# Designing a minibinder for a basic helix-turn-helix surface

An arginine projected from a helix of the target, an HTH araC/xylS-type domain-containing protein from the Bacteroidota/Chlorobiota group, and met both a tyrosine and an aspartate of a 71-residue, three-helix minibinder. All structures and binding effects were computed rather than measured.

Target sequence: MEEIGNALKVLKPKIREVRTVQEWSTEMGCNDPKYFARLFRRHFGITCKDALIKVRVEKLFDCIQKNPNQKNYCDAQEVGLPDEVALNKYLRTHVGKNPTDFKMAVRTGEITKQTIWKNRIVKKGRNIY

Starting binder: ENEYEKEYKRLYRFIEEVLKELRKRKGLKKIEFTKEQREEVIDDVDANSEYIDSTYEETKEAYKEAVESLQ

The two are predicted to dock like this:
């Protein structure tokens, strides 16, 4: 098994392909996703799911900065989401913004890599994290 | 209080809400779990979570299912 401290280093280049905690644990060489989740939470202080969301949102941030006029469909593909409908649902569920508002927030500096990693991910209808 | 402690408090509170609902629904006087059992539920739900479309209701049902499996 890869050292737990390398979990994000393993995930980030594979964010388009790694969709689940089970798939992430497999990439780490761990056949026990529950054990992987325990090690991850104890080491990083957030759940694997929360970290997956943050890494995907960070990748989207990077894509928007690199190609600010790219269409939503293409942005979705870059972060492992099937289409612009999925992207819209993802951003509304986890960030509380539609894609247009998210891109504006990136451009104005409201959203930065620091805010992505320091702020709680918003659950629809309730702030659980 | 660091971010690790804040995250644990939020997840712990969420599990207690699930437990409260299960006690009402099943007519059980009280369901009590140790800290370790609660953490096991958190990690079990996390390990089995879908990456794309966890809504509040889907997350709540996953926690209910995990809590019931400890019974």
């Amino acid at each position: 098994m890869e050292e737990i401290g390398n979990a994000l280093k393993v995930l980030k280049p594979k964010i388009r392909e790694v969709r689940t905690v089970q798939e992430w644990s497999t990439e780490m060489g761990c056949n026990d996703p529950k054990y992987f989740a325990r090690l991850f939470r104890r080491h990083f202080g957030i759940t694997c799911k929360d970290a997956l969301i943050k890494v995907r949102v960070e990748k989207l941030f990077d894509c928007i900065q690199k190609n600010p006029n790219q269409k939503n469909y293409c942005d979705a593909q870059e972060v492992g989401l099937p289409d612009e409908v999925a992207l819209n649902k993802y951003l509304r569920t986890h960030v509380g913004k539609n894609p247009t508002d998210f891109k504006m927030a990136v451009r104005t500096g409201e959203i930065t890599k620091q805010t992505i990693w320091k702020n709680r991910i918003v659950k629809k209808g309730r702030n659980i994290y | 209080e660091n971010e690790y402690e804040k995250e644990y408090k939020r997840l712990y509170r969420f599990i207690e809400e699930v437990l409260k609902e299960l006690r009402k629904r099943k007519g059980l006087k009280k369901i009590e779990f140790t800290k370790e059992q609660r953490e096991e539920v958190i990690d079990d739900v996390d390990a089995n979570s879908e990456y794309i479309d966890s809504t509040y209701e889907e997350t709540k049902e996953a926690y209910k299912e995990a809590v019931e499996s400890l019974q």

That arginine, Arg41, shared the target surface with Lys34, Arg42 and Lys49. The binder's acidic helix 2 faced these residues, its following loop reached target Lys89, and helices 1 and 3 met the target's C-terminal tail. All mutations were in the binder, each mutant being built on and compared with the best design so far.

## Helix 2 and its flanking loops

Predicted binding was greatly reduced by p.Leu11Phe/p.Glu39Lys/p.Ile42His. Leu11 had rested against target Tyr129, while on helix 2 Glu39 had paired with target Arg42 and Ile42 had grazed target Arg41. The mutant could not be placed reliably. A lysine facing arginines suggested repulsion, although that change was not isolated.

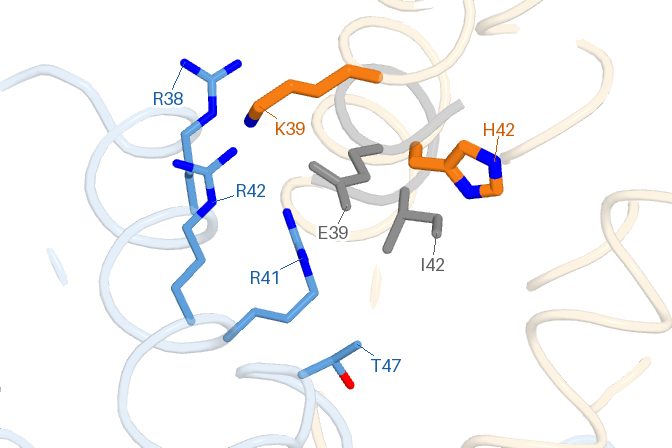
Mutations p.Glu39Lys/p.Ile42His laid onto the earlier pose, with old side chains gray, new ones orange, and target Arg38, Arg41, Arg42 and Thr47 blue. Each close-up shows one of several predicted models, with close polar atoms joined by dashes; the text goes by what most predictions agree on, which may be fewer bonds.

The mutant p.Asp43Tyr/p.Tyr51Arg was predicted to bind far worse. Asp43 had formed a salt bridge with target Arg41, and loop residue Tyr51 had skimmed target Arg19. No dependable complex emerged, plausibly because an ion pair was removed and a cation added near another.

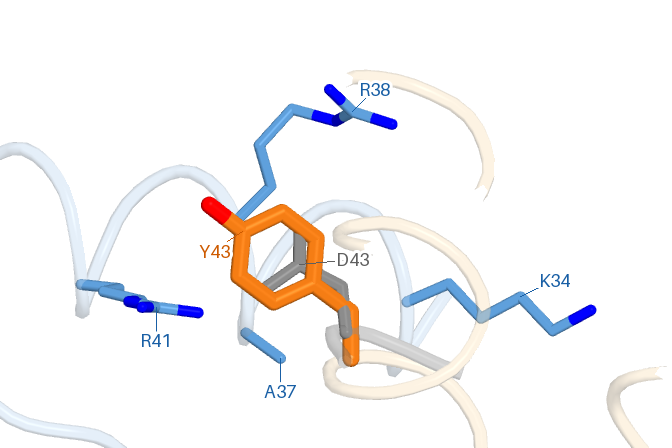
Mutation p.Asp43Tyr beside target Lys34, Ala37, Arg38 and Arg41.

With p.Ile31Glu/p.Thr59Asn, the design was less likely to bind, by the model. Loop residue Ile31 had lacked a lasting partner, and Thr59 on helix 3 had only brushed target Lys49 and Lys123. These contacts explained neither the decline nor the mutant's uncertain placement.

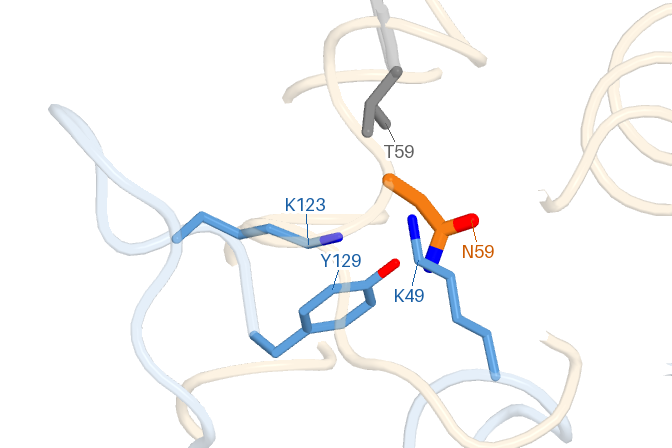
Mutation p.Thr59Asn on the earlier pose, near target Lys49, Lys123 and Tyr129.

## The loop before helix 3 and the face of helix 1

Predicted binding was improved by p.Glu50Thr/p.Ser54Asp, and both mutations were carried forward. Position 54 exchanged a hydrogen bond to target Lys49 for a salt bridge and added a backbone hydrogen bond to target Lys123. Where Glu50 had grazed target Thr20, Thr50 made a backbone hydrogen bond to target Lys49. Better engagement of this lysine probably helped.

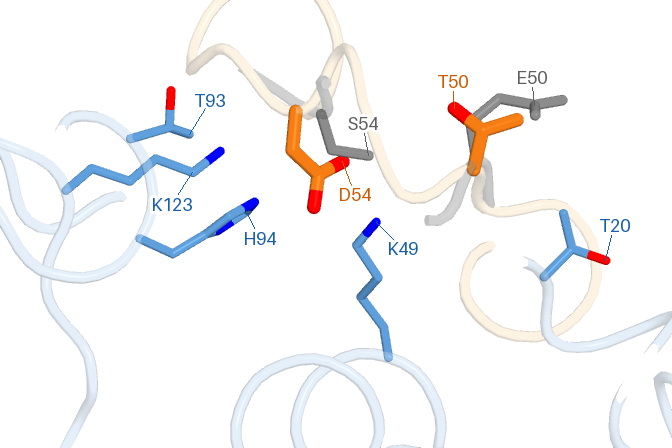
Mutations p.Glu50Thr/p.Ser54Asp with target Thr20, Lys49 and Lys123.

The pair p.Tyr4His/p.Tyr56Thr left predicted binding essentially unchanged and was not kept. On helix 1, histidine lay against target Gly45 as tyrosine had. On helix 3, threonine lost the ring's contact with target Ile128, which therefore seemed dispensable.

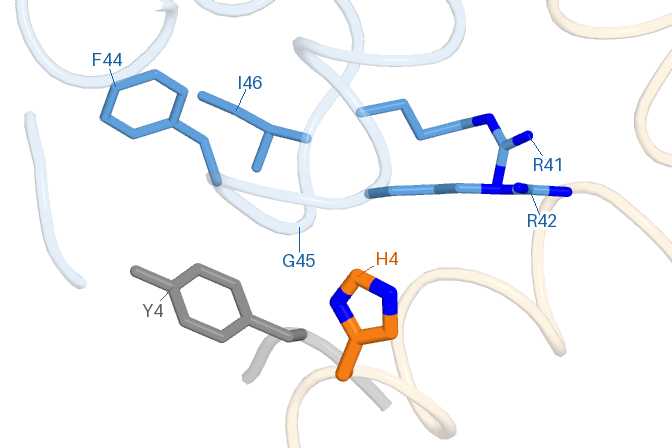
Mutation p.Tyr4His near target Arg41, Arg42 and Gly45.

The mutant p.Glu7Gln/p.Ile42Arg/p.Asn48Gln/p.Asp53Thr was far inferior by the score. Glu7 had touched target Tyr129, Asn48 had skimmed target Gln22, and Asp53 had paired with target Lys89. No reliable pose was found; losing that pair and placing arginine beside target Arg41 were both plausible causes.

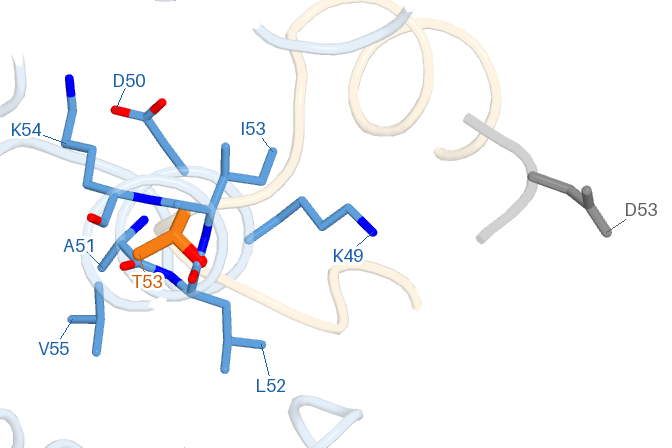
Mutation p.Asp53Thr on the earlier pose, with target residues Lys49 through Val55.

For p.Arg10Gly/p.Asp43Leu/p.Tyr51Phe/p.Tyr56Phe, predicted binding was sharply reduced. Arg10 and Tyr56 had met the target's tail, and Tyr51 its Arg19, Leu81 and Tyr90. The new arrangement was uncertain, but leucine could not replace Asp43's salt bridge to target Arg41, and glycine may have loosened helix 1.

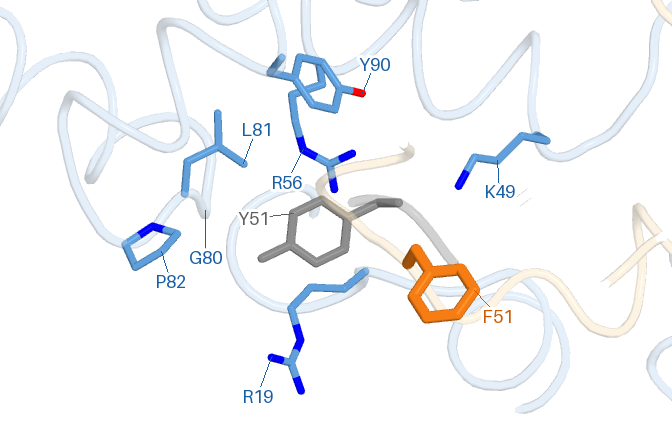
Mutation p.Tyr51Phe among target Arg19, Leu81 and Tyr90.

The mutant p.Glu7Asn/p.Tyr12Phe/p.Arg38Lys was predicted to bind better and became the best design so far. Glu7 had sat near target Asp50, so neutral asparagine may have relieved repulsion, although it only brushed the tail. Binder positions 12 and 38 had no lasting partners before or after. Elsewhere, binder Glu3 reached target Lys118 and Asn119, while binder Asp53 lost its salt bridge.

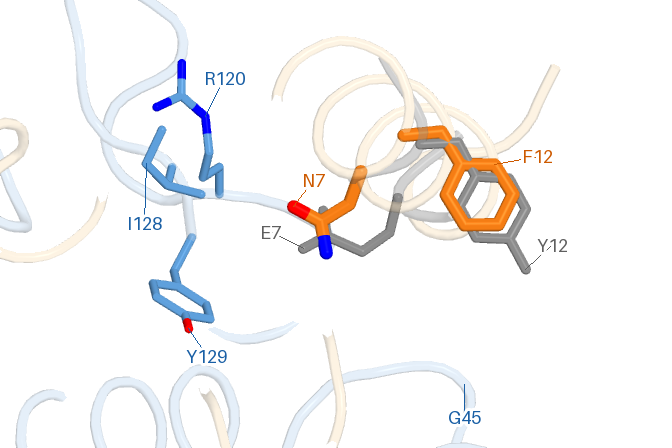
Mutations p.Glu7Asn/p.Tyr12Phe with target Gly45, Arg120, Ile128 and Tyr129.

## The target's Lys34 patch and tail

Predicted binding was reduced with p.Asp44Glu/p.Asp54Ala. The longer acid at position 44 preserved the salt bridge to target Lys34, whereas Ala54 gave up the one to target Lys49, making alanine the likelier cause.

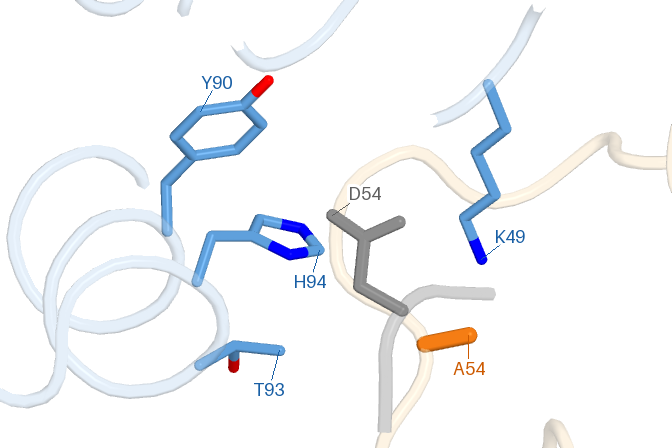
Mutation p.Asp54Ala near target Lys49, Tyr90, Thr93 and His94.

By the score, p.Arg10Asn/p.Phe14Tyr was inferior. Tyr14 kept helix 1 against target Ile128, but Asn10 largely withdrew from target Arg120. The long arginine's packing may have outweighed its unfavorable charge, or the added hydroxyl may have been costly.

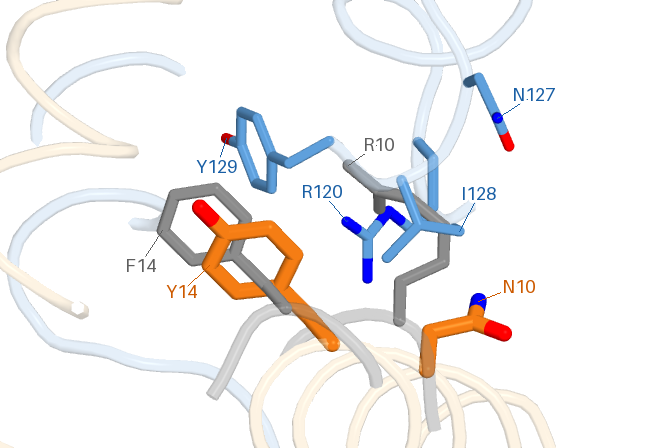
Mutations p.Arg10Asn/p.Phe14Tyr beside target Arg120, Asn127, Ile128 and Tyr129.

The mutant p.Glu40Thr/p.Thr50Asn/p.Tyr56Arg was much less likely to bind, by the model. Position 40 lost its salt bridge to target Lys34, and position 50 traded its backbone bond to target Lys49 for contact with target Thr20. Arg56 left target Ile128 and only grazed target Arg126. Since threonine had been tolerated there, added positive charge was more suspect than the missing ring.

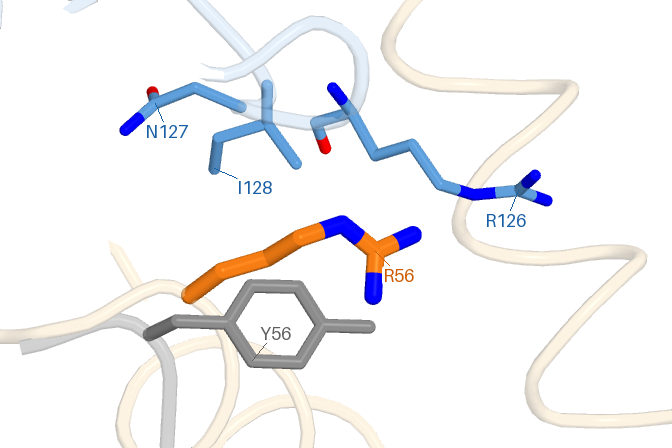
Mutation p.Tyr56Arg with target Arg126, Asn127 and Ile128.

Far worse binding was predicted for p.Glu39Lys/p.Tyr56Arg. Glu39 had lain against target Arg41, and Tyr56 against target Arg126 and Ile128. Both replacements put cations near arginines, which may explain why no convincing complex formed.

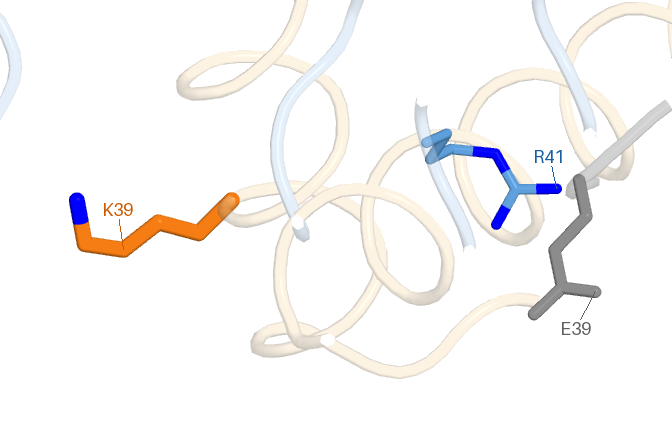
Mutation p.Glu39Lys on the earlier pose, beside target Arg41.

The pair p.Glu40Ala/p.Asp54Phe greatly reduced predicted binding. The two acids had paired with target Lys34 and Lys49, respectively. Nonpolar side chains could supply neither salt bridge, a likely reason the binder found no reliable position.

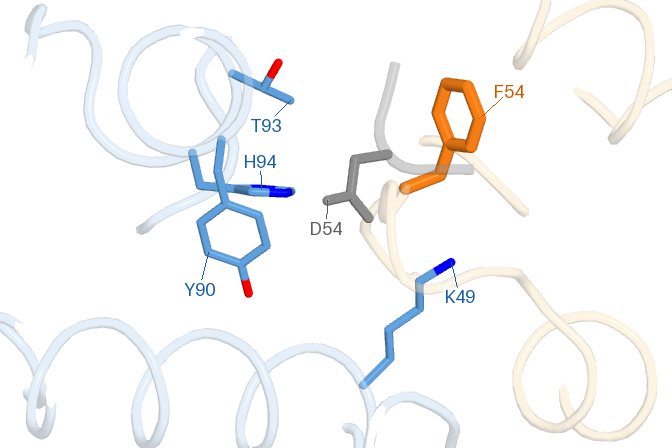
Mutation p.Asp54Phe near target Lys49, Tyr90, Thr93 and His94.

The mutant p.Arg10Gln/p.Ala47Phe was far inferior by the score. Gln10 still met target Arg120. Phe47 retained alanine's contacts with target Pro33 and Lys34 and made a backbone hydrogen bond to target Gln22. These local contacts did not explain the drop, though changes elsewhere suggested that the bulky ring might have shifted helix 2.

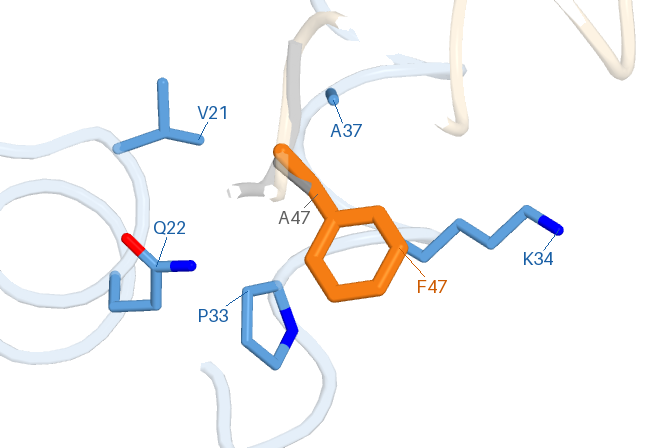
Mutation p.Ala47Phe against target Gln22, Pro33 and Lys34.

## From target Arg41 to the periphery

Predicted binding was greatly improved by p.Tyr8Arg/p.Arg13Glu/p.Glu39Asp/p.Asp44Thr, and all four were retained. The shorter Asp39 formed a salt bridge with target Arg41, which Glu39 had merely lain against. Binder Tyr4 gained contact with target Arg41 and Arg42, and binder Asn7 bonded to the backbone of target Gly45. Glu13, like the arginine before it, had no lasting partner but may have improved overall charge complementarity.

These gains apparently outweighed two possible costs: Arg8 replaced tyrosine's hydrogen bond and packing with a like charge near target Arg41, and Thr44 surrendered a salt bridge to target Lys34. No single mutation could be credited.

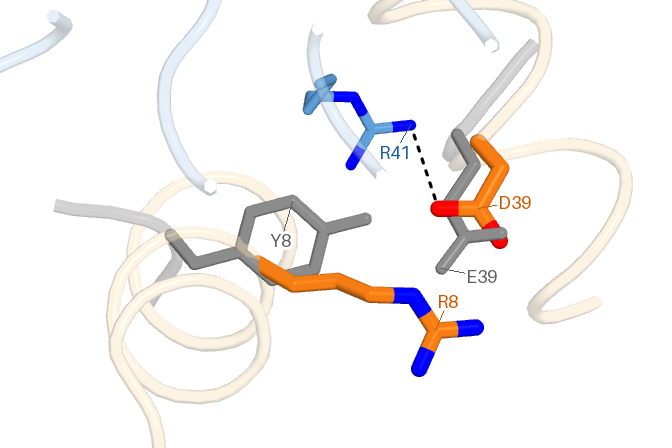
Mutations p.Tyr8Arg/p.Glu39Asp around target Arg41.

With p.Glu40Asp/p.Thr55Asp, predicted binding was about the same, and neither was adopted. Asp40 maintained the salt bridge to target Lys34, suggesting that charge mattered more than length there. Loop position 55 stayed at the fringe, near target Thr93.

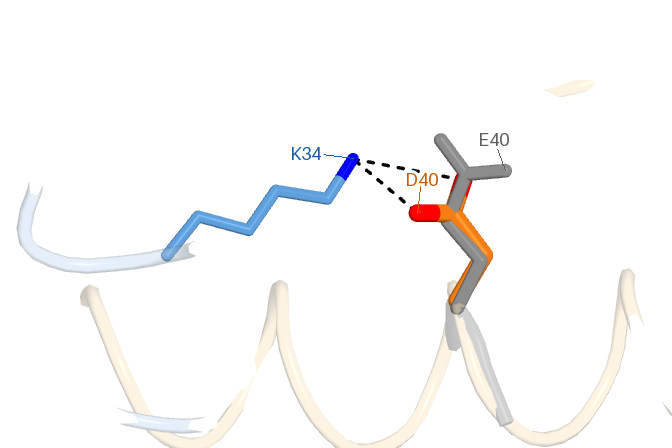
Mutation p.Glu40Asp facing target Lys34.

The mutant p.Phe14Gln/p.Thr44Tyr/p.Thr50Ser/p.Asp53Val was predicted to bind much worse. Gln14 stayed against target Ile128 and added hydrogen bonds to the tail's backbone, Ser50 gained a backbone bond to target Lys49, and position 44 still only grazed target Lys34. However, Val53 lost the salt bridge to target Lys89, which had returned, and binder Ser49 and Tyr51 lost their bonds to target Lys49. The new hydrogen bonds apparently did not compensate.

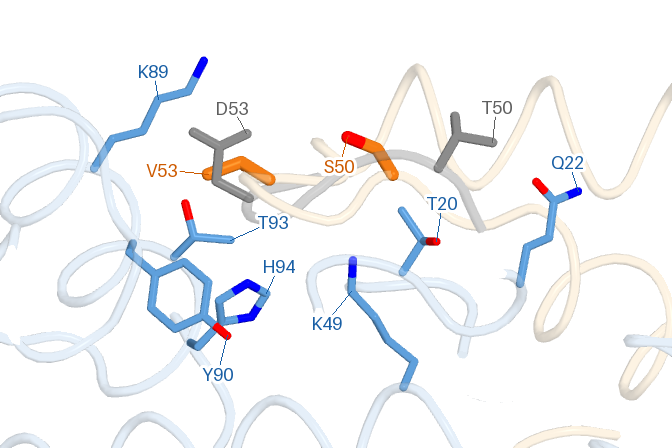
Mutations p.Thr50Ser/p.Asp53Val with target Thr20, Lys49, Lys89 and Thr93.

Predicted binding was effectively unchanged by p.Lys29Glu/p.Lys64Met, which was not kept. Neither position, one in a loop and one on helix 3, had persistent target contact before or after.

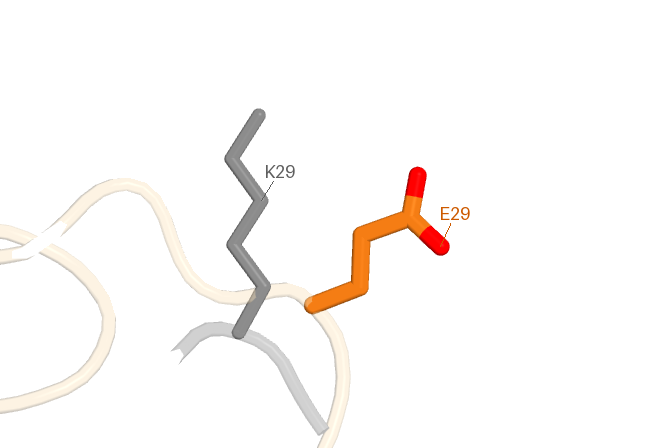
Mutation p.Lys29Glu, with no target residue close enough to be drawn.

## The whole interface

The overall best design, predicted to bind far better than the start and with a confidently modelled interface, carried p.Glu7Asn/p.Tyr8Arg/p.Tyr12Phe/p.Arg13Glu/p.Arg38Lys/p.Glu39Asp/p.Asp44Thr/p.Glu50Thr/p.Ser54Asp.

Final binder: ENEYEKNRKRLFEFIEEVLKELRKRKGLKKIEFTKEQKDEVIDTVDANSTYIDDTYEETKEAYKEAVESLQ

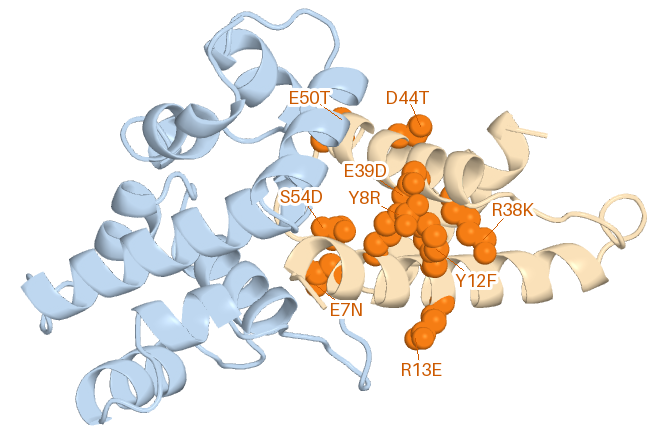
The final complex, with the target pale blue, the binder pale orange and side chains differing from the start as orange spheres.

The predictions favored binder acids facing the target's cations: Asp39 and Asp43 for Arg41, either acid at position 40 for Lys34, Asp54 for Lys49, and probably Asp53 for Lys89. They also favored a neutral residue at binder position 7, small Ala47, and Arg10 and Phe14 along the target's tail. Binder Asp46 bonded to the backbone of target Cys48 and Lys49, and binder Ile52 nestled against target Leu81 and Tyr90, but neither was varied.

The changes to avoid, by the model, were cations at binder positions 39, 42, 51 and 56, bulk at 47, and loss of the acids at 40, 43, 53 and 54, whereas the acid at 44 appeared expendable. Because every mutant combined mutations, each preference remained an inference.